# A nanobody against an acidic face of a winged helix-turn-helix regulator

A surface crowded with carboxylates is awkward to bind, because each charge that a partner covers gives up water and needs something in return. The site here, on a winged helix-turn-helix transcriptional regulator from Haloferacales, posed that problem: its helices and loops carried many aspartates and glutamates, with a few hydrophobic side chains among them.

Target sequence, possibly one domain of the protein: MAGRKETVTDEEIISLFRNSDDPVLTTAEVADELGFTLTGARKRLYSLEKVGNLSMKKAGNSPVWWIDEENE

Starting nanobody (VHH): QVQLVETGGGLVQPGGSLRLSCTASGFEIRFKRMNWVRQAPGKGLEWLSGIRAVSGIASYADSVKGRFTISRDNAKNTLYLQMNSLQPDDTAVYFCARSRHPGGSLGDLDFSYWGQGTQVTVSS

The predicted pose of the binder on its target:
Amino acid sequence: MAGRKETVTDEEIISLFRNSDDPVLTTAEVADELGFTLTGARKRLYSLEKVGNLSMKKAGNSPVWWIDEENE
Amino acid sequence: QVQLVETGGGLVQPGGSLRLSCTASGFEIRFKRMNWVRQAPGKGLEWLSGIRAVSGIASYADSVKGRFTISRDNAKNTLYLQMNSLQPDDTAVYFCARSRHPGGSLGDLDFSYWGQGTQVTVSS
């Protein structure tokens, strides 16, 4: 099946963050570990941020992401 | 407490095969980038292979590509290295190691935890 089927769930993405020793992750770090393109990772991370599961801030021009504990 | 324990080393003849295992405790290997590294007698550390967190995408050093295969069993929390076509210069202590950060170069030696190693000796 060629396609756009989701192979990594939102729960798996959140688990990457919860299991990380780093307080934040960059878009590139997430993309590399999950096997996404940079564009694909950005899309998924912004979607999670929009619904409150992640927070984001730019360090220079690069987004860094973390789990938003206040929305639980 | 994080612990990594390698097993499966031993004496093998040239051309032979061995499978190394690394059992992890204190964390889930599925969510960490994991690696195999070796140290031959009198030599420095050599990165051999790594497997990305979640995706499980594997990478290999040129010296072992085609002969070694990294894999994991997430249910057993165990990392494997299948080593085929072994030659005397593969003789070394083999370590599994957990990468310090996600997303870094798979060839770097920046690890937060190491196993104690298992000896592999390739000799006729």

Nothing was measured in a lab; every structure and outcome was a computed prediction. Residues are numbered sequentially along each chain, without an antibody numbering scheme. Each design was made from the best one so far, called the baseline, and compared with it.

## CDR1 and its acidic partners

Predicted affinity for the target after R33N was greatly reduced. In CDR1, the binder's Arg33 had formed salt bridges with the target's helical Asp32 and Glu33 and lain against the latter. With asparagine, the binder could not be placed reliably. The replacement removed both charge and length, so this design alone could not show which mattered.

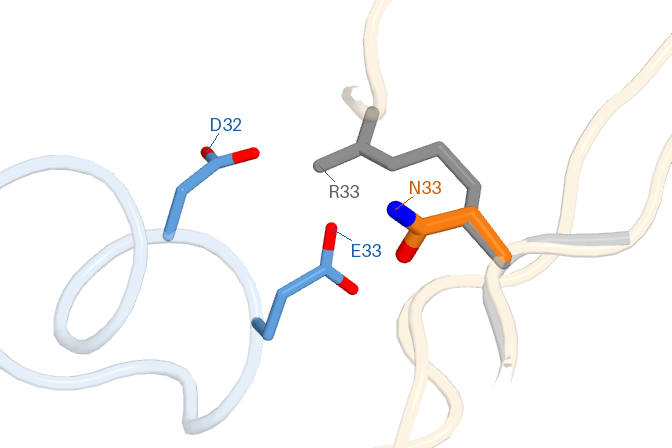
R33N laid onto the earlier design's pose, with the old side chain in gray, the new one in orange and target Asp32 and Glu33 in blue. These views use one predicted model apiece and draw its polar contacts as dashes; only those that persist from model to model count as bonds in the text.

The modelled interface for K32R with H101R was worse than that of the baseline. In CDR1, Arg32 kept the lysine's hydrogen bond to the backbone of target Asn19 and its salt bridge with target Asp21, and added packing against that asparagine. In CDR3, Arg101 traded the histidine's hydrogen bond to target Asp22 for a salt bridge. These contacts did not explain the decline, and neither replacement could be blamed alone.

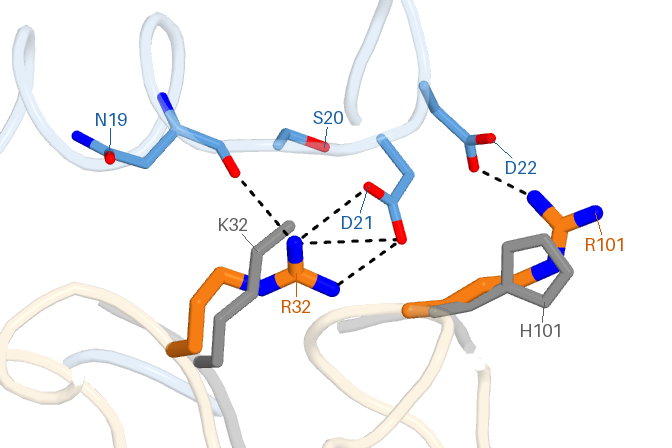
K32R and H101R with target Asn19, Ser20, Asp21 and Asp22.

The complex formed with the binder bearing F31N was predicted to be looser than the baseline's. The ring of Phe31 in CDR1 had rested on the target's helical Ser15 and Asn19, whereas the variant had no dependable placement. A small polar amide probably could not cover the same surface.

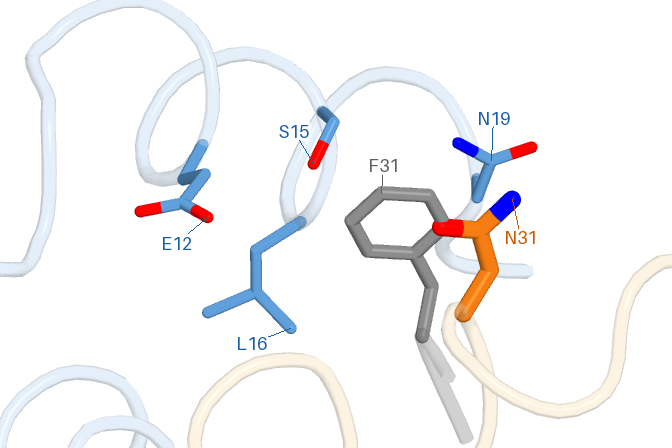
F31N with target Glu12, Ser15, Leu16 and Asn19.

Predicted affinity for the R30K variant stayed about the same. Lysine at this CDR1 position preserved the salt bridge to target Glu12 but lost the arginine's packing against it, apparently at little cost. The baseline kept Arg30.

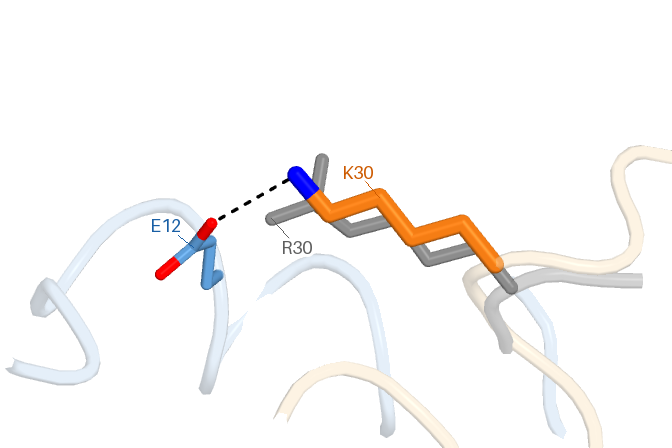
R30K beside target Glu12.

## CDR2 and CDR1 along the target's helices

With R52G and V54Y introduced in CDR2, computed affinity fell sharply. The binder's Arg52 had lain against target Asp32 and Glu33, holding the aspartate by a salt bridge and a hydrogen bond to its backbone, while binder Val54 had touched target Leu34. No trustworthy complex emerged for the variant. Loss of the arginine, crowding by the tyrosine or both could have been responsible.

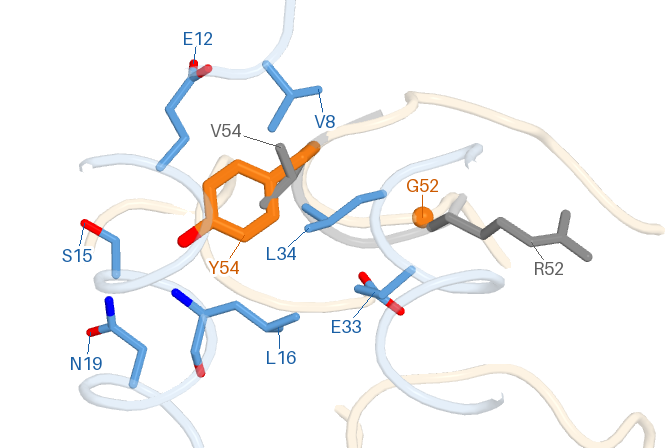
R52G and V54Y with target Val8, Glu12, Ser15, Leu16, Asn19, Glu33 and Leu34.

For the F31Y variant, the expected strength of binding persisted at about the baseline level. Tyrosine covered target Ser15 and Asn19 as phenylalanine had, suggesting that the ring did the work and the hydroxyl added little. The starting design remained the baseline.

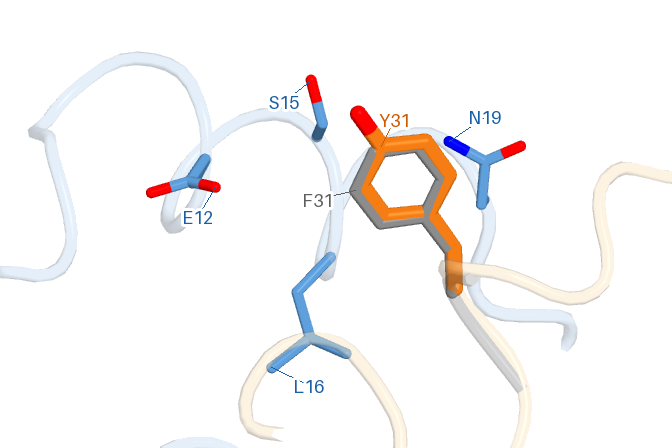
F31Y with target Glu12, Ser15, Leu16 and Asn19.

After R30Y and K32R together, predicted affinity for the target improved. The binder's Tyr30 still lay against target Glu12, with a hydrogen bond in place of the salt bridge. Binder Arg32 again retained the links to target Asn19 and Asp21 while adding packing on the asparagine. The two flat side-chain groups may have fitted this surface better, but neither replacement was tested alone. Both were carried into the new baseline.

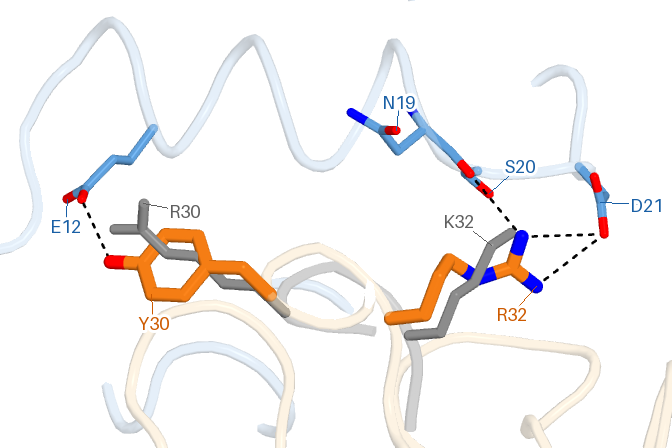
R30Y and K32R with target Glu12, Asn19, Ser20 and Asp21.

## Around the target's Asn19 to Asp22 stretch

The modelled interface for R100V was far worse than that of the new baseline. Arg100 in CDR3 had only grazed the target's loop residues Asp21 and Asp22, and valine just brushed the second. Elsewhere, binder Val54 lost its contact with target Glu12. Such small changes did not account for the size of the drop, although the arginine may have shaped CDR3 or attracted the acidic loop from a distance.

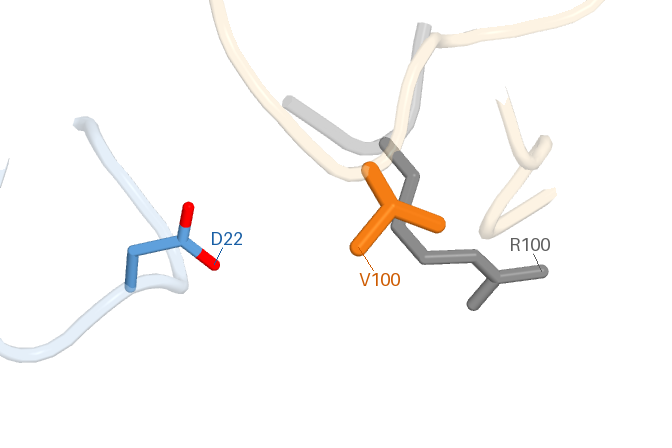
R100V beside target Asp22.

When F31Y was made on this baseline, the predicted complex was about as tight as before. Either ring again sat on target Ser15 and Asn19, so the new neighbors in CDR1 seemed to give the hydroxyl no added use. The binder kept Phe31.

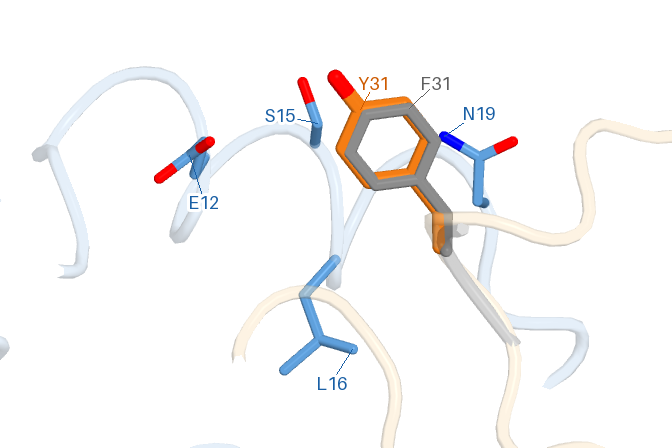
F31Y shown with Glu12, Ser15, Leu16 and Asn19 of the target.

## The target's Asp32 and Glu33 pair

Predicted affinity for the R33G variant went down steeply. Glycine removed the whole side chain that had paired with target Asp32 and Glu33 and leaned on the glutamate, and the binder's position became uncertain. As with asparagine, the loss of reach was a plausible cause.

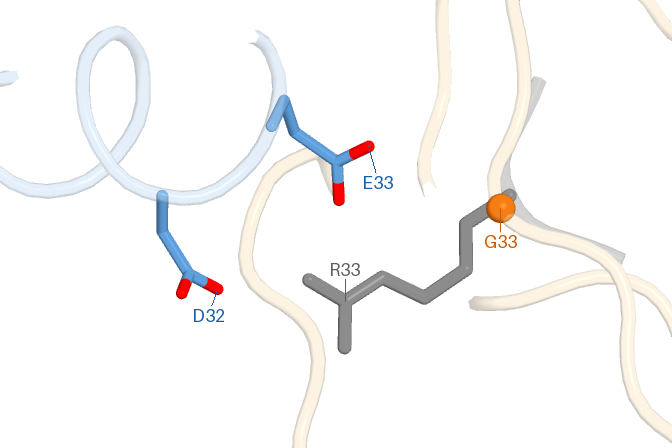
R33G with target Asp32 and Glu33.

With R52Q in CDR2 and G103I in CDR3, modelled affinity fell a long way. Binder Gln52 still touched target Asp32 and bonded to its backbone, but a neutral hydrogen bond replaced the salt bridge, and the packing on target Glu33 disappeared. Binder Ile103 kept the glycine's backbone hydrogen bond to target Glu33 and added contacts with target Ala28, Glu29 and Asp32.

The effects spread further. Binder Tyr30 gained a hydrogen bond to target Lys5, and binder Ser55 a backbone-to-backbone one with target Glu33. Packing was lost between binder Arg33 and target Glu33, and between binder Val54 and target Glu12. The added contacts evidently did not make a better fit, though the cost could not be assigned to either replacement.

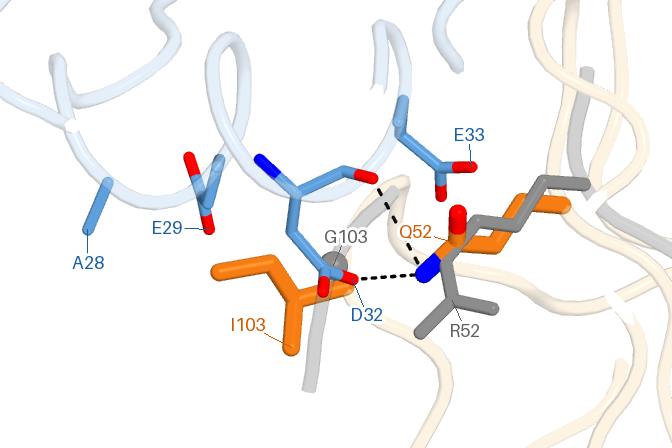
R52Q and G103I with target Ala28, Glu29, Asp32 and Glu33.

For the variant combining I57Y and G103Y, the expected strength of binding shrank greatly. Ile57 in CDR2 had only skimmed target Gly35, while binder Gly103 had bonded to target Glu33 through its backbone. The variant yielded no reliable arrangement, perhaps because there was no room for one or both rings.

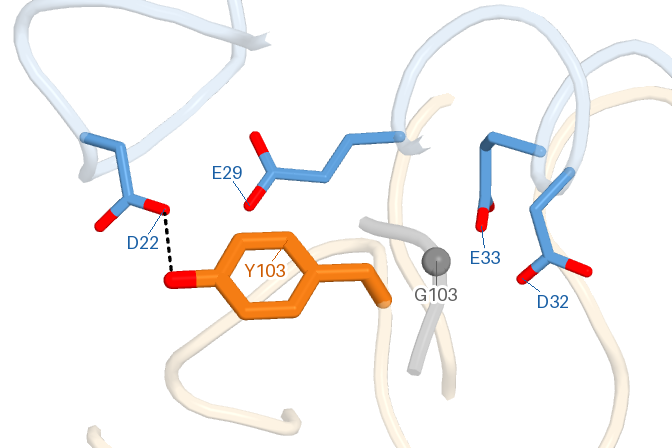
G103Y with target Asp22, Glu29, Asp32 and Glu33.

## The target's Ser15 and Asn19 patch

Computed affinity after F31Q was much reduced. Glutamine replaced the CDR1 ring that had covered target Ser15 and Asn19, and the binder could no longer be positioned with confidence. Both amides had now done poorly where tyrosine was tolerated, which pointed to a need for a broad aromatic face.

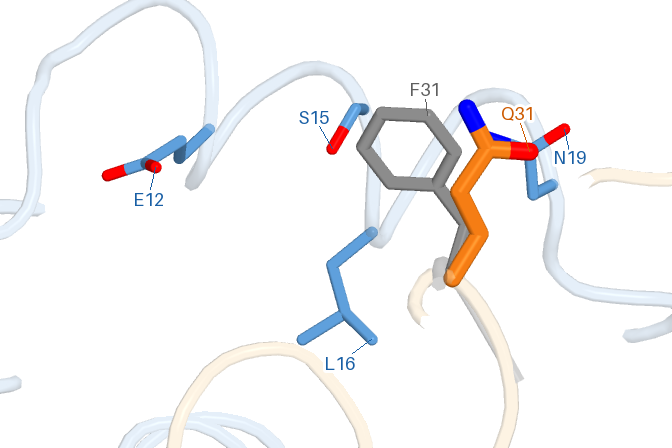
F31Q with target Glu12, Ser15, Leu16 and Asn19.

## The binder loops surrounding target Glu33

The predicted interface for S55F with P102R was far worse than that of the baseline. Ser55 in CDR2 had hydrogen-bonded to the backbone of target Glu33 and touched target Leu34, while Pro102 in CDR3 had nestled against target Leu25 and Glu33. The new contacts could not be established. Phenylalanine has no hydroxyl and arginine lacks proline's compact rigidity, so either might have upset the fit.

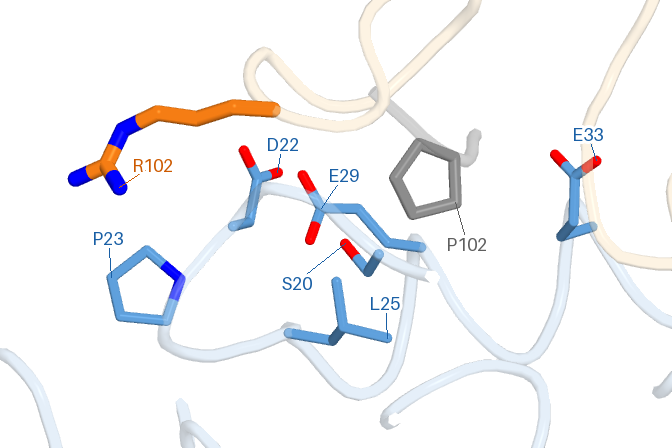
P102R laid onto the earlier design's pose, with target Ser20, Asp22, Pro23, Leu25, Glu29 and Glu33.

The complex with the binder bearing G103K was predicted to be far looser, and its geometry was uncertain. This design isolated the CDR3 glycine whose backbone had bonded to target Glu33. Although lysine might seem suited to the nearby acids, the loop probably needed glycine's small size or conformational freedom. That reading also fitted the designs containing isoleucine or tyrosine there.

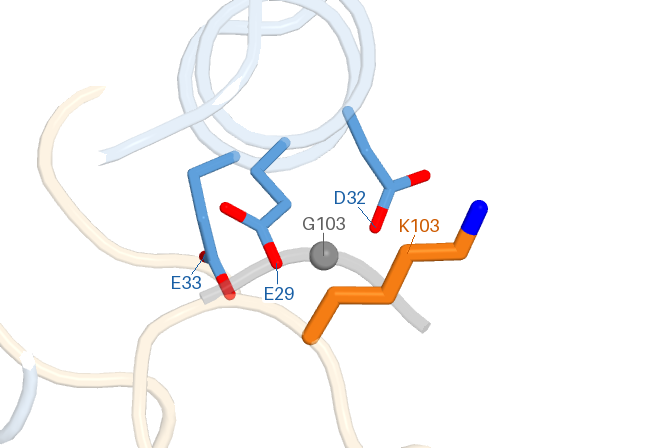
G103K with target Glu29, Asp32 and Glu33.

Predicted affinity for the R33E variant went up. The binder's new Glu33 gave up both of the arginine's salt bridges and brought a like charge close to the target's Glu33, yet still packed against it. Binder Arg52 gained a salt bridge to that target glutamate while losing its hydrogen bond to the backbone of target Asp32. Binder Ser55 added a backbone-to-backbone bond with target Glu33, and binder Pro102 reached target Glu29.

Set beside asparagine and glycine, this suggested that binder position 33 needed enough length to pack more than it needed a positive charge, with binder Arg52 perhaps offsetting the repulsion. R33E joined the baseline.

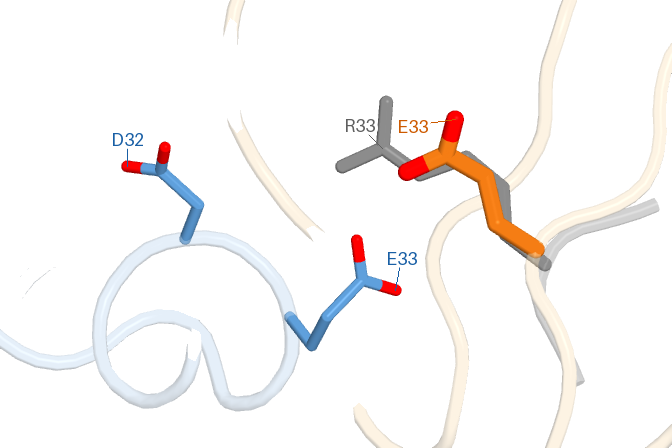
R33E with target Asp32 and Glu33.

With E33D introduced into that baseline, the binder's modelled affinity fell. Aspartate, one methylene shorter, kept the like charge near target Glu33 but no longer packed against it, and binder Ala53 lost its packing there too. Since the charge was unchanged, this supported reach as the important property. The binder kept its glutamate.

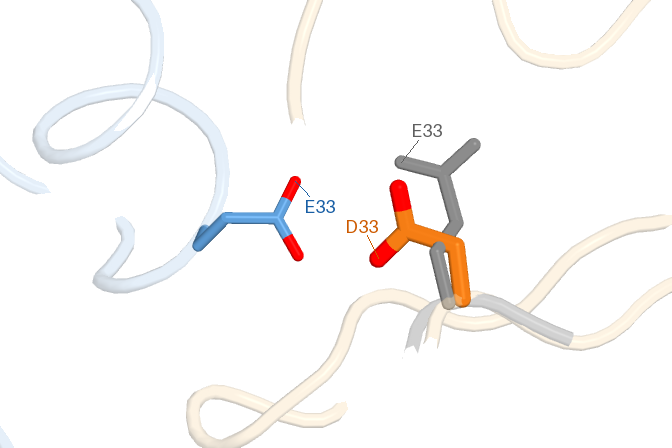
The binder's E33D beside target Glu33.

## The interface as a whole

The best design carried R30Y, K32R and R33E. It was predicted to bind far better than the start, with moderate confidence in the modelled interface.

Final sequence: QVQLVETGGGLVQPGGSLRLSCTASGFEIYFREMNWVRQAPGKGLEWLSGIRAVSGIASYADSVKGRFTISRDNAKNTLYLQMNSLQPDDTAVYFCARSRHPGGSLGDLDFSYWGQGTQVTVSS

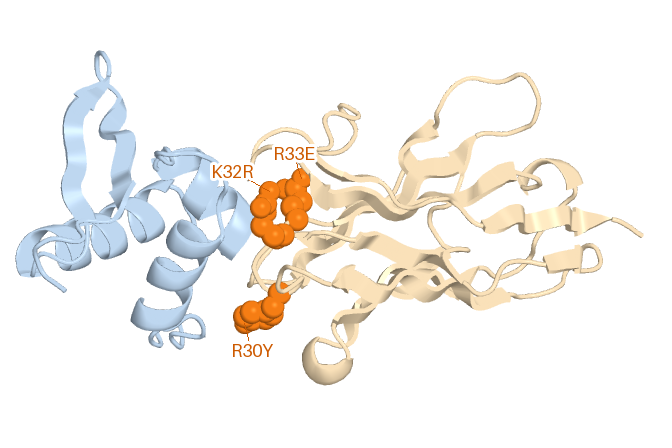
The whole final complex, with the target in pale blue, the binder in pale orange and the side chains that differ from the start as orange spheres.

In CDR1, the predictions favored an aromatic ring at position 31 over target Ser15 and Asn19, flanked by Tyr30 and Arg32 as a pair, facing target Glu12 and Asp21 respectively. Binder position 33 needed a side chain long enough to lie against target Glu33, with glutamate preferred to arginine.

In CDR2, the favored design kept Arg52, Ala53, Val54 and Ser55 along target Asp32 to Leu34, although none was tested alone. In CDR3, Arg98 and His101 met target Asp21 and Asp22, Pro102 supplied compact packing, and the backbones of Gly103 and Gly104 bonded to target Glu33 and Asp32. Arginine was strongly preferred to valine at binder position 100 despite its faint contacts.

The predictions argued against amides at binder position 31, short side chains at 33 and added bulk at 103. Even on this acidic surface, they favored side chains of suitable length and shape over simply adding positive charge.